# Nanobody against a DUF6894 domain: what each mutation did at the interface

The target is a DUF6894 domain-containing protein from Methylobacteriaceae, and the binder is a 113-residue nanobody.

Target sequence: MPRYYFDIDDSISIHDEQGQDFSDSAAAQAEAFRRAAVYGGDPANLEKSGVIVVTVRDGPDSVVVRVRLICQVDDRKPGAGANSGVQGSMPHVA

Starting nanobody: DVQLQASGGGSVQAGGSLRLSCVASQNISSFDSVGWYRQVPGSQRERVALIIFGGRAYAGSVEGRFTISRDNAKNSIYLQMNNLKPEDSAVYYCRALGRREYWGQGTQVTVSS

In silico complex, binder last:
């Protein structure tokens, strides 16, 4: 099976030197989504607003795909969100 | 429930070295992330070093001086600290992240000039 490498970038850069074997690039892309979600779901890693990029490589300089997880906090209507299209106390942040 | 026991702290002069150890009560290979954090009284706890999946990362202030490692057979996480500076003085905490977040009790590192 081909070996893929998963670099994670936000305020720090995490270079994957170990890699992991997958049947094809589609399987590697699915893993990239999973790693982005695990990283972004950790409160110790999250910035208030930011982009987490997982870069999938199949060689030292060979990028296959990039997965971007965007965190955006919208707090323009605190306490008044019950009457808008976006609830002010809703945990949904994209 | 996972318990983490940190050790290896102590007093050292600037330019010296220390190796921190953190022993987990359960298998650490199942954790998505393991790392070391530090805190000075009156400040927020800051990330020092991280292992996540197959990668390692360091705070800029320790890059090239500190090395994080993991020994799954011993359920242990290490932080090798070289060329220590007075600004490295802090309580160092190990952390493991799986389904829940687990912290060690901390170990004091004191670097005198």
């Amino acid at each position: 099976m081909p070996r893929y490498y998963f670099d994670i970038d936000d305020s720090i850069s995490i270079h994957d030197e170990q890699g992991q074997d997958f049947s094809d690039s589609a399987a590697a892309q699915a893993e990239a989504f999973r790693r982005a979600a695990v990283y972004g779901g950790d409160p110790a890693n999250l910035e208030k607003s930011g982009v987490i990029v997982v870069t999938v490589r199949d060689g030292p300089d060979s990028v296959v795909v990039r997965v971007r997880l965007i965190c955006q906090v919208d707090d323009r209507k605190p306490g008044a969100g019950a009457n808008s299209g976006v609830q002010g106390s809703m945990p949904h942040v994209a | 429930d996972v318990q983490l026991q940190a050790s290896g702290g102590g007093s050292v002069q600037a330019g010296g070295s220390l190796r921190l150890s953190c022993v987990a009560s359960q298998n650490i290979s199942s954790f998505d992330s393991v790392g070391w954090y530090r805190q000075v009284p009156g400040s927020q706890r800051e990330r020092v070093a991280l292992i996540i999946f197959g990668g390692r990362a360091y705070a800029g202030s320790v890059e090239g001086r500190f090395t994080i490692s993991r020994d799954n057979a011993k359920n242990s996480i290490y932080l090798q600290m070289n060329n220590l500076k007075p600004e490295d003085s802090a309580v160092y905490y190990c952390r493991a992240l799986g389904r829940r977040e687990y912290w060690g009790q901390g170990t004091q590192v004191t670097v005198s000039s």

Every structure and every binding outcome below was computed, not measured. Residues are numbered sequentially along each chain shown, not by an antibody scheme.

The site combines a helical stretch of the target (Arg34, Arg35, Val38, Tyr39, Gly41) with Ile8 on a strand and loop residues including Ile12, Ile14, His15, Asp16, Gln18, Asp42, Pro43 and Asn45. In the starting model, the nanobody's CDR2 covered the greasy part: Ile52 lay against target Ile14 and Tyr39, Phe53 against Ile8, Arg35 and Val38, and Ala57 against Ile12 and Ile14. In CDR3, Arg95 formed a salt bridge with target Asp42, Leu97 packed on that same residue, and Glu101 sat near it with like charge. CDR1 Asp32 packed on target Val38. Framework Arg47 hydrogen-bonded to target Asn45, and framework Tyr37 packed on Ala44.

## Aspartate 32 to glycine, alanine 57 to valine

Asp32 in CDR1 packed on target Val38, and Ala57 in CDR2 packed on Ile12 and Ile14. This variant is predicted to impair binding severely, so the starting nanobody remained the working design. The model offered no reliable pose, hence no new contacts to read. Glycine has no side chain to replace aspartate's, which may have contributed, but the two mutations were not separated.

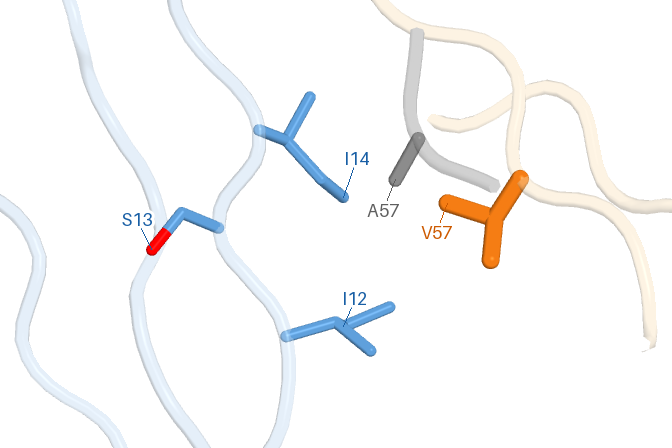
Alanine 57 to valine near target Ile12, Ser13 and Ile14, with the old side chain in gray, the new one in orange and target residues in blue. Throughout, dashed lines are the polar contacts of just the one model drawn; the description keeps to bonds found in a majority of the models.

## Phenylalanine 53 to lysine, leucine 97 to proline

Phe53 in CDR2 filled a spot between target Ile8, Arg35 and Val38, while Leu97 in CDR3 packed on Asp42. Predicted binding was far weaker, and the working design did not change. No trustworthy arrangement came out of the model. A likely factor is lysine's positive charge in a largely greasy spot that also holds an arginine.

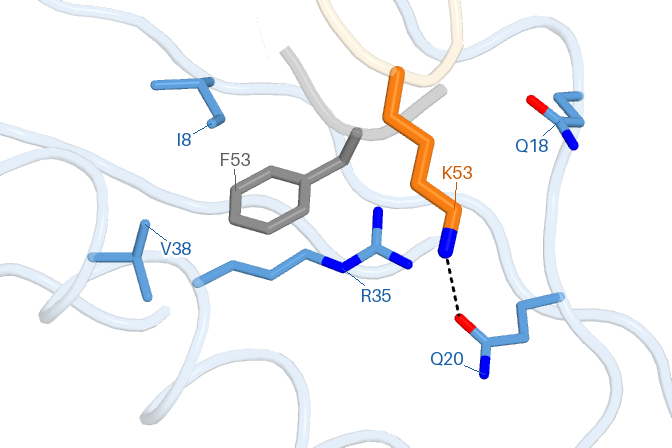
Phenylalanine 53 to lysine, shown with target Ile8, Gln18, Gln20, Arg35 and Val38.

## Aspartate 32 to glycine, arginine 56 to lysine, arginine 95 to glycine

Asp32 packed on target Val38, Arg56 in CDR2 only grazed Ser13, Ile14 and His15, and Arg95 held the salt bridge to Asp42. The triple variant is predicted to be strongly deleterious and was dropped. Its pose was too uncertain to interpret. Glycine 95 cannot form a salt bridge, which probably hurt, though three mutations share the result.

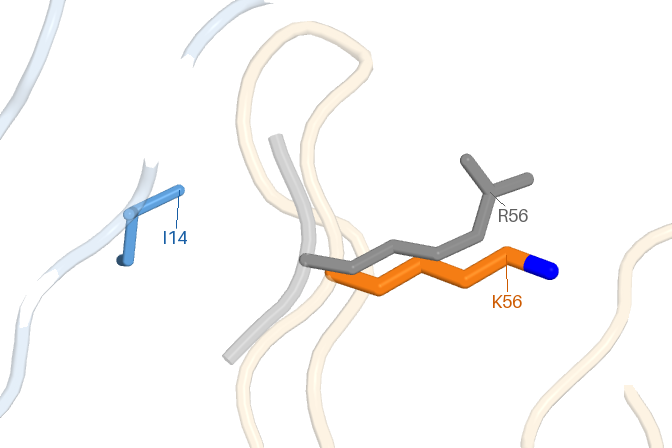
Arginine 56 to lysine beside target Ile14.

## Leucine 50 to phenylalanine, arginine 56 to phenylalanine

Both CDR2 residues were marginal: Leu50 brushed target Ile14, and Arg56 brushed Ser13, Ile14 and His15. The pair is predicted to be neutral, and the working design stayed as it was. Phe50 now lightly touched target Asn45 and Phe56 lightly touched Ile14. Swapping one set of slight contacts for another fits a flat result.

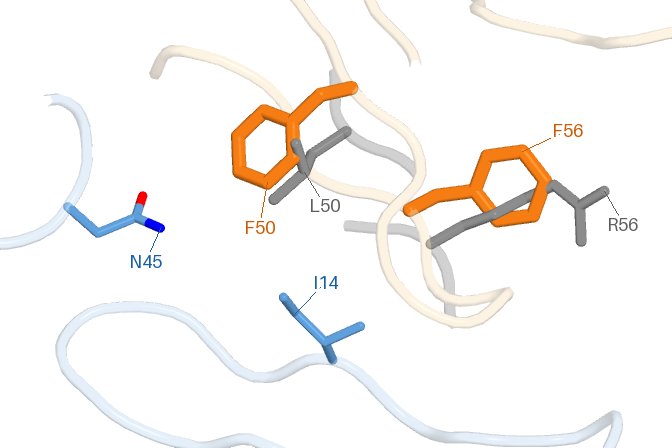
Leucine 50 and arginine 56, both to phenylalanine, with target Ile14 and Asn45.

## Glycine 54 to glutamine, leucine 97 to tyrosine

Gly54 in CDR2 skimmed target His15, Asp16, Glu17, Gln18 and Arg35, while Leu97 packed on Asp42. This variant is predicted to improve binding, and both mutations were carried forward. Gln54 packed on target Gln18 and hydrogen-bonded to Arg35 and to the backbone of Gly19. Tyr97 packed on Asp42 and Pro43 and hydrogen-bonded to the backbone of Gly41. Ile52 also gained packing on Ile8. Polar side chains able to hydrogen-bond seem to suit this rim, but the gain belongs to the pair.

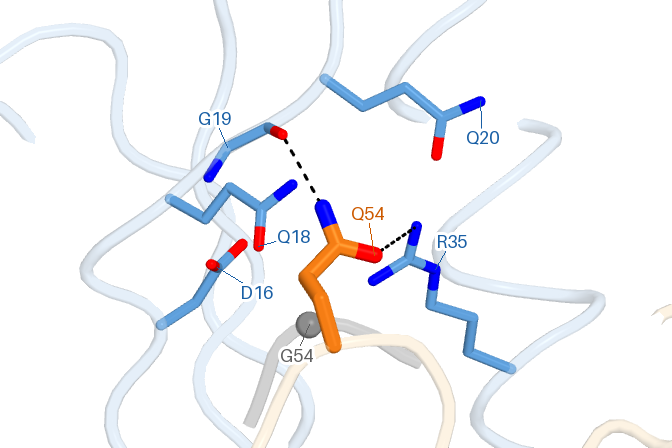
Glycine 54 to glutamine, with target Asp16, Gln18, Gly19, Gln20 and Arg35.

## Serine 33 to glycine, phenylalanine 53 to threonine

Ser33 in CDR1 made slight contact with target Asp42, and Phe53 packed on Ile8, Arg35 and Val38. Binding is predicted to be badly impaired, so neither mutation was kept. The new side chains could not be placed with confidence. Threonine is smaller and more polar than phenylalanine, so lost greasy packing is a plausible cause.

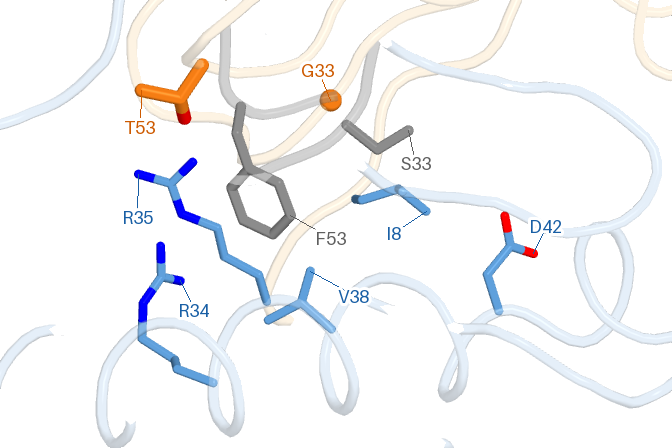
Phenylalanine 53 to threonine and serine 33 to glycine, with target Ile8, Arg34, Arg35, Val38 and Asp42.

## Glycine 55 to serine, arginine 56 to lysine

These CDR2 neighbors each had only slight contact with target Ile14. Predicted binding was stronger, and both mutations entered the working design. Ser55 now also touched His15 and Asp16 lightly, Lys56 still just brushed Ile14, and Ile52 lost its packing on Ile8. Such small changes do not really explain the gain.

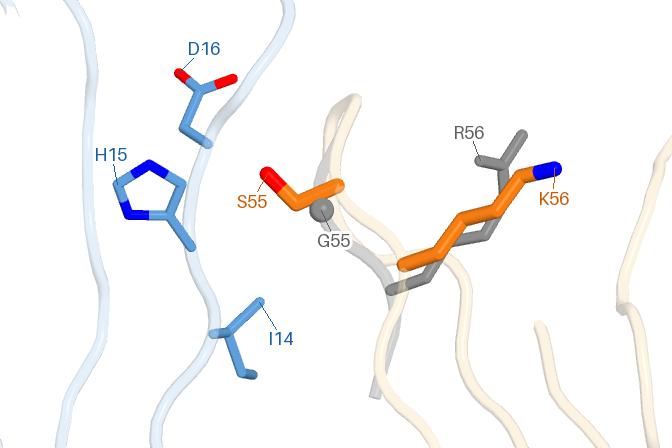
Glycine 55 to serine and arginine 56 to lysine, near target Ile14, His15 and Asp16.

## Valine 34 to leucine, tyrosine 97 to methionine

Val34 in CDR1 had no steady target contact. Tyr97 packed on target Asp42 and Pro43 and hydrogen-bonded to the backbones of Gly41 and Asp42. The variant is predicted to be neutral, leaving the working design in place. Met97 kept the packing on Asp42 but not the hydrogen bonds, and Gln54 lost its contacts with Asp16 and its hydrogen bond to Arg35. On paper that is a loss, and the contacts do not show what offset it.

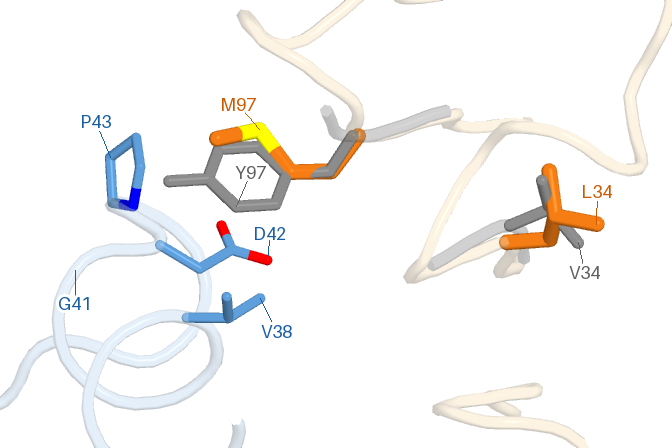
Tyrosine 97 to methionine and valine 34 to leucine, with target Val38, Gly41, Asp42 and Pro43.

## Glutamine 54 to asparagine, serine 55 to glutamine, tyrosine 97 to leucine

Gln54 hydrogen-bonded to target Asp16 and Arg35 and packed on Asp16 and Gln18. Ser55 touched Ile14, His15 and Asp16 lightly, and Tyr97 made the contacts just described. Predicted binding was much weaker, and the variant was set aside. Asn54 only grazed Gln18, Leu97 only grazed Asp42, and Ile52 no longer packed on Ile14, although Gln55 packed on Ile14 and Asp16. Asparagine is shorter than glutamine, which may be why its contacts shrank.

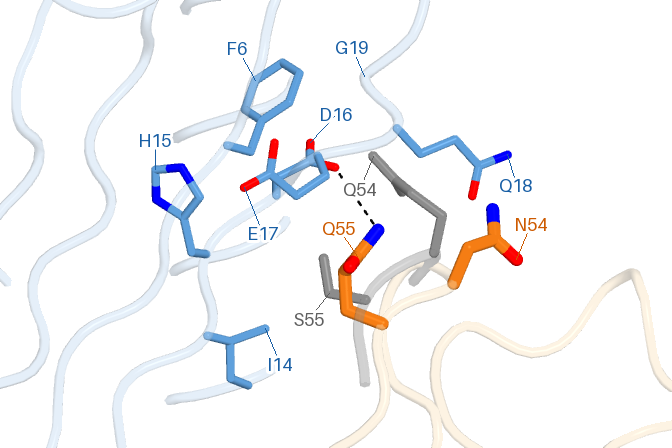
Serine 55 to glutamine and glutamine 54 to asparagine, with target Phe6, Ile14, His15, Asp16, Glu17, Gln18 and Gly19.

## Isoleucine 52 to leucine, phenylalanine 53 to glutamate, serine 55 to phenylalanine

Ile52 packed on target Ile14 and Tyr39, Phe53 on Ile8, Arg35 and Val38, and Ser55 sat lightly by Ile14, His15 and Asp16. The combination is predicted to be highly deleterious and was not adopted. No dependable pose emerged. A charged glutamate is a poor stand-in for phenylalanine against Ile8 and Val38, though the other two mutations may also have contributed.

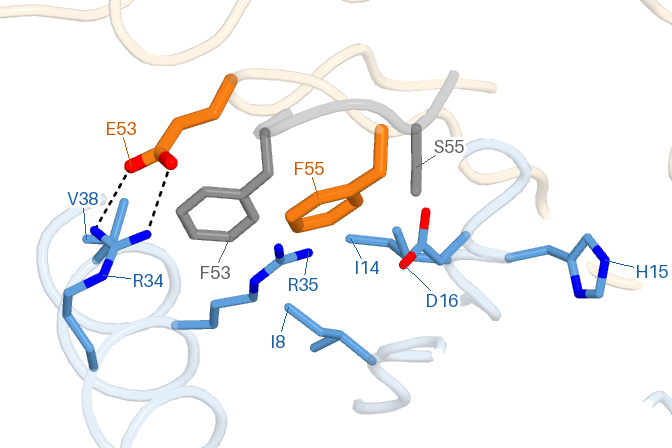
Phenylalanine 53 to glutamate and serine 55 to phenylalanine, with target Ile8, Ile14, His15, Asp16, Arg34, Arg35 and Val38.

## Phenylalanine 53 to methionine, serine 55 to proline, alanine 57 to isoleucine

Phe53 and Ser55 had the contacts given above, and Ala57 packed on target Ile14. This variant, too, is predicted to impair binding by a wide margin, and the working design stood. The model could not settle the new interface. Methionine is greasy but not aromatic, so greasiness alone may not be enough at 53; proline 55 and the bulkier isoleucine 57 are equally open to suspicion.

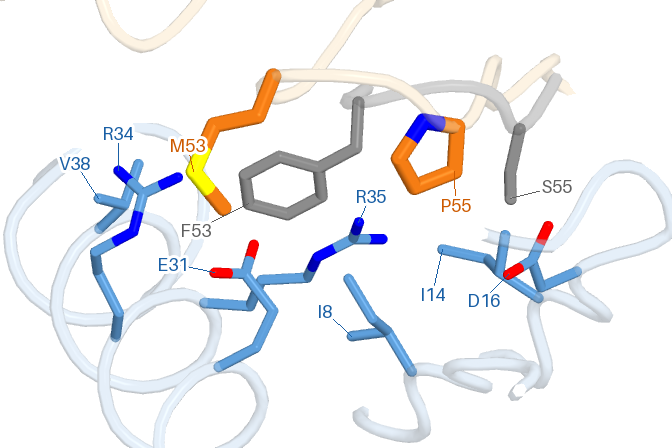
Phenylalanine 53 to methionine and serine 55 to proline, with target Ile8, Ile14, Asp16, Glu31, Arg34, Arg35 and Val38.

## Serine 33 to aspartate, arginine 99 to leucine

Ser33 lightly touched target Asp42, and Arg99 in CDR3 had no steady contact. Predicted binding was weaker, and neither mutation was kept. Asp33 sat near Asp42 with like charge, Asp32 lost its packing on Val38, and Gln54 lost its packing on Asp16. The contacts do not settle which mutation was responsible.

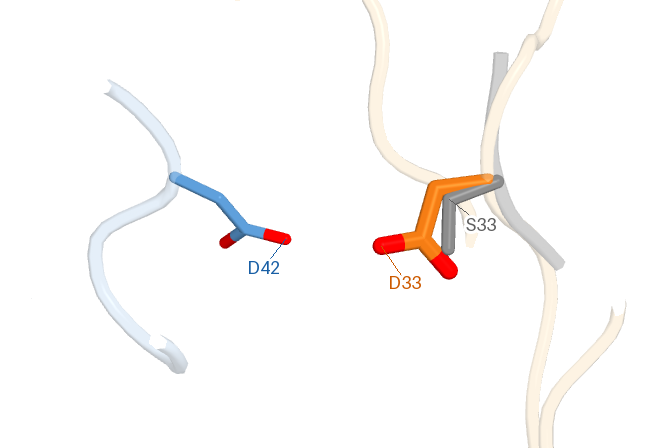
Serine 33 to aspartate beside target Asp42.

## Aspartate 32 to glutamine, serine 33 to asparagine, tyrosine 97 to histidine

In the working design, Asp32 formed a salt bridge with target Arg34 and packed on Val38. Ser33 grazed Asp42, and Tyr97 packed on Asp42 and Pro43 with hydrogen bonds to the backbones of Gly41 and Asp42. The variant is predicted to be severely deleterious, so it went no further. Gln32 hydrogen-bonded to Arg34, Asn33 hydrogen-bonded to Asp42, and His97 kept only the packing on Asp42. Gln54 also lost its contacts with Asp16 and Arg35. Uncharged glutamine cannot replace the salt bridge, a probable part of the cost.

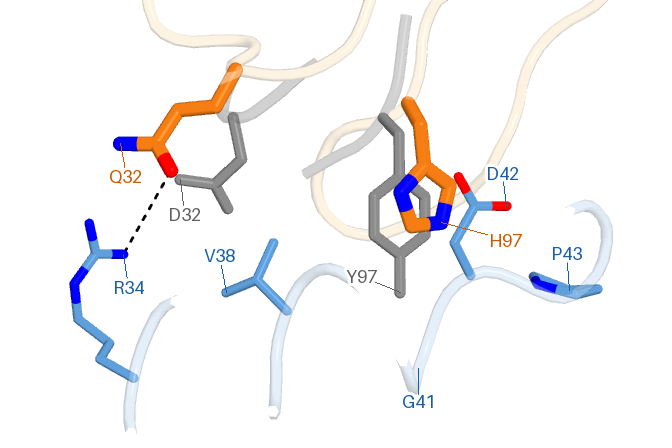
Tyrosine 97 to histidine and aspartate 32 to glutamine, with target Arg34, Val38, Gly41, Asp42 and Pro43.

## Phenylalanine 53 to leucine, lysine 56 to leucine

Phe53 packed on target Ile8, Arg35 and Val38; Lys56 barely reached Ile14. Predicted binding dropped sharply, and the working design was retained. Its pose could not be trusted. Leucine is greasy but smaller than phenylalanine and lacks the ring, which may matter here.

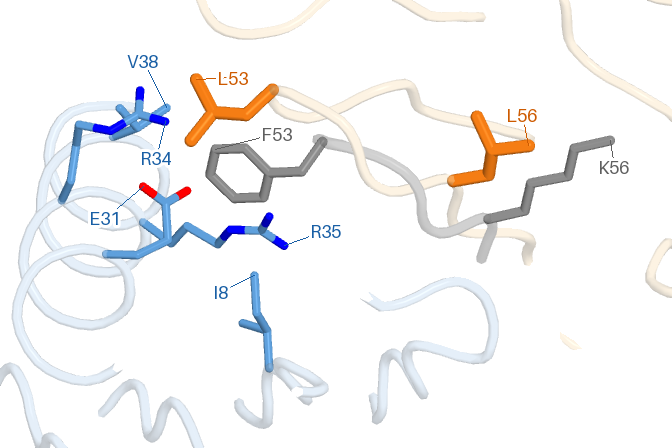
Phenylalanine 53 and lysine 56, both to leucine, with target Ile8, Glu31, Arg34, Arg35 and Val38.

## Isoleucine 52 to valine, serine 55 to glycine

Ile52 packed on target Ile14 and Tyr39, and Ser55 lightly touched Ile14, His15 and Asp16. The pair is predicted to be neutral and was not carried forward. Val52 and Gly55 kept those same contacts. Lys56 gained a backbone-to-backbone hydrogen bond with His15, while Asp32 lost its salt bridge with Arg34. Valine is only slightly smaller than isoleucine, consistent with the small effect.

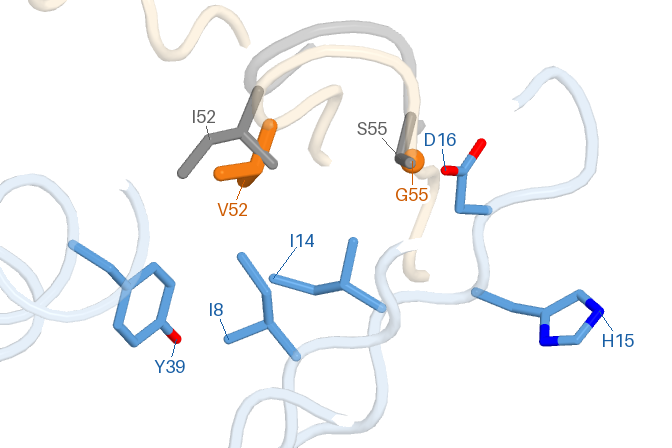
Isoleucine 52 to valine and serine 55 to glycine, with target Ile8, Ile14, His15, Asp16 and Tyr39.

## Aspartate 32 to leucine, glutamate 101 to phenylalanine

Asp32 paired with target Arg34 and packed on Val38, while Glu101 sat near Asp42 with like charge. This variant is predicted to impair binding, and the working design held. Leu32 still packed on Val38, and Phe101 packed on Pro43, but Gln54 lost its contacts with Asp16 and Arg35. Leucine has no charge to pair with Arg34, which probably outweighed the added greasy contact.

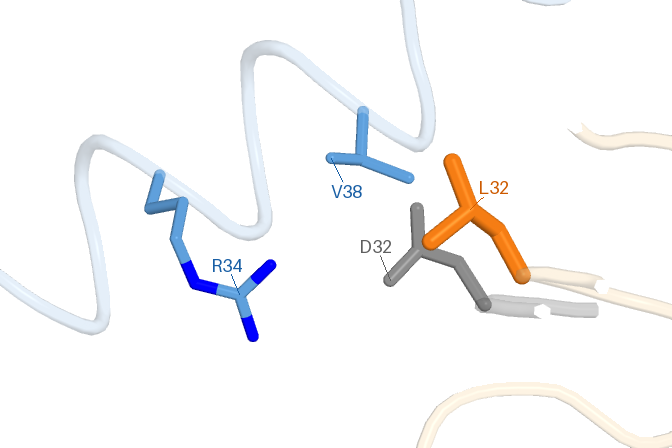
Aspartate 32 to leucine, with target Arg34 and Val38.

## Isoleucine 52 to tyrosine, phenylalanine 53 to tryptophan, serine 55 to lysine

Ile52 packed on target Ile14 and Tyr39, Phe53 on Ile8, Arg35 and Val38, and Ser55 made its usual light contacts. Predicted binding was far weaker, and all three mutations were discarded. The modelled placement was unreliable. Tyrosine and tryptophan are both larger than the residues they replaced, so crowding is a reasonable suspicion.

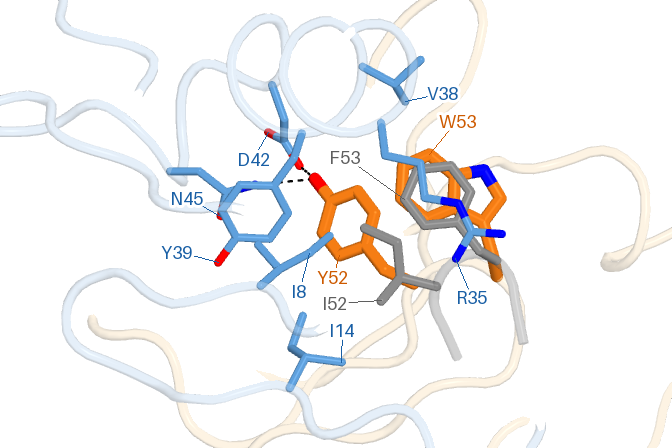
Phenylalanine 53 to tryptophan and isoleucine 52 to tyrosine, with target Ile8, Ile14, Arg35, Val38, Tyr39, Asp42 and Asn45.

## Serine 33 to aspartate, valine 34 to leucine, tyrosine 97 to methionine

Ser33 grazed target Asp42, Val34 had no steady contact, and Tyr97 packed on Asp42 and Pro43 with its backbone-directed hydrogen bonds. The trio is predicted to be beneficial, and all three mutations were carried forward. Met97 packed on Asp42, Asp33 sat near that residue with like charge, Glu101 no longer did, and Asp32 lost its packing on Val38. The other two mutations had been neutral without aspartate 33, so it appears to help in this setting, but the contacts do not explain how.

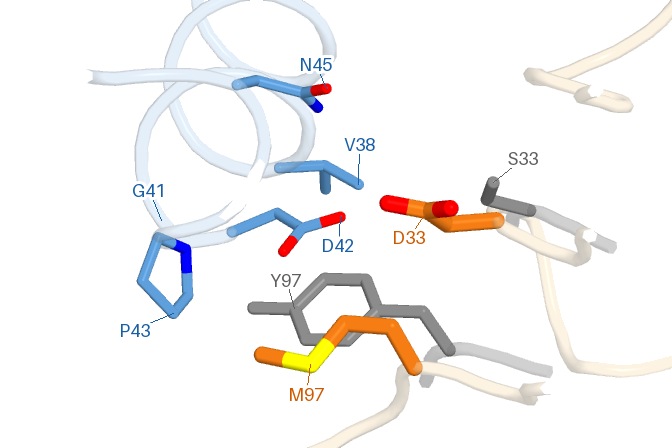
Tyrosine 97 to methionine and serine 33 to aspartate, with target Val38, Gly41, Asp42, Pro43 and Asn45.

## Glutamine 54 to lysine, alanine 57 to tyrosine

Gln54 hydrogen-bonded to target Asp16 and Arg35 and packed on Asp16 and Gln18; Ala57 packed on Ile14. The variant is predicted to impair binding drastically, and the working design was left unchanged. No confident new contacts could be read. Tyrosine is much bulkier than alanine, so a clash near Ile14 is possible.

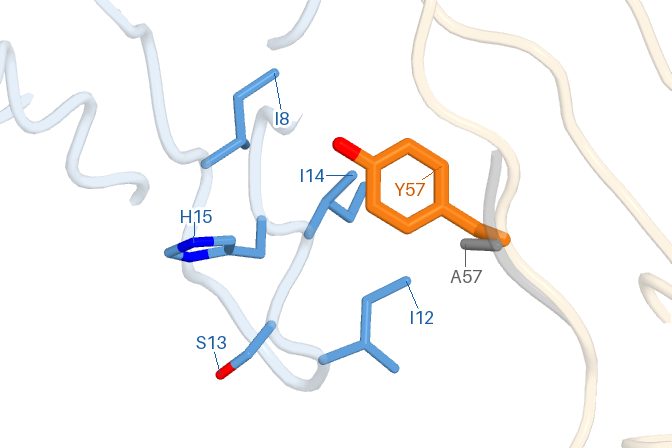
Alanine 57 to tyrosine, laid onto the earlier design's pose, with target Ile8, Ile12, Ser13, Ile14 and His15.

## The final design

The best design overall was the one carrying aspartate 33, leucine 34, glutamine 54, serine 55, lysine 56 and methionine 97. Its predicted binding is far stronger than the starting nanobody's, with moderate confidence in the modelled interface.

Final nanobody: DVQLQASGGGSVQAGGSLRLSCVASQNISSFDDLGWYRQVPGSQRERVALIIFQSKAYAGSVEGRFTISRDNAKNSIYLQMNNLKPEDSAVYYCRAMGRREYWGQGTQVTVSS

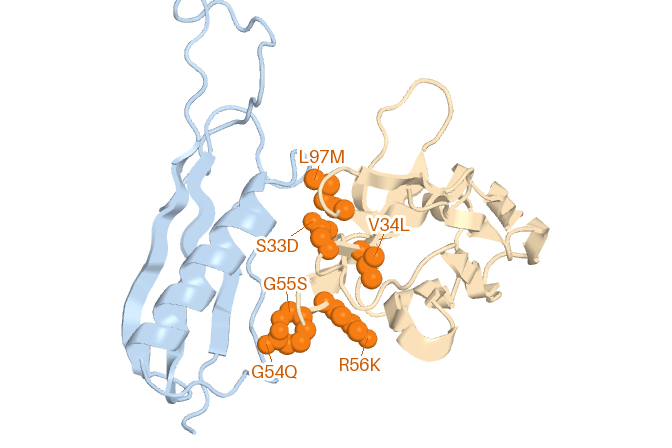
The whole final complex, with the target in pale blue, the binder in pale orange and side chains that differ from the start as orange spheres.

## What this target wants from a binder

The predictions favor a greasy CDR2 center with polar edges. Phenylalanine 53 fits against target Ile8, Arg35 and Val38; every replacement tried, whether charged, polar, greasy or larger, came with a large predicted loss, though always alongside other mutations. At 52, a mid-sized branched side chain seems best: valine was tolerated, while variants with leucine or tyrosine fared badly. Position 57 is best left as alanine, since every variant with a larger residue there failed in the model.

At the rim, glutamine 54 suits target Asp16, Gln18 and Arg35, and variants with asparagine or lysine did much worse. Position 55 favors something small, serine or glycine. Position 56 tolerates change, but its contacts are slight.

Around the charges, the predictions favor keeping aspartate 32 near target Arg34 and arginine 95 opposite Asp42, although neither was tested alone. Position 97 accepts tyrosine or methionine over Asp42; the variants with proline, leucine or histidine lost heavily, but with other mutations present. Aspartate 33 is the least certain lesson: it accompanied a loss in one combination and a gain in another, despite lying near a residue of the same charge.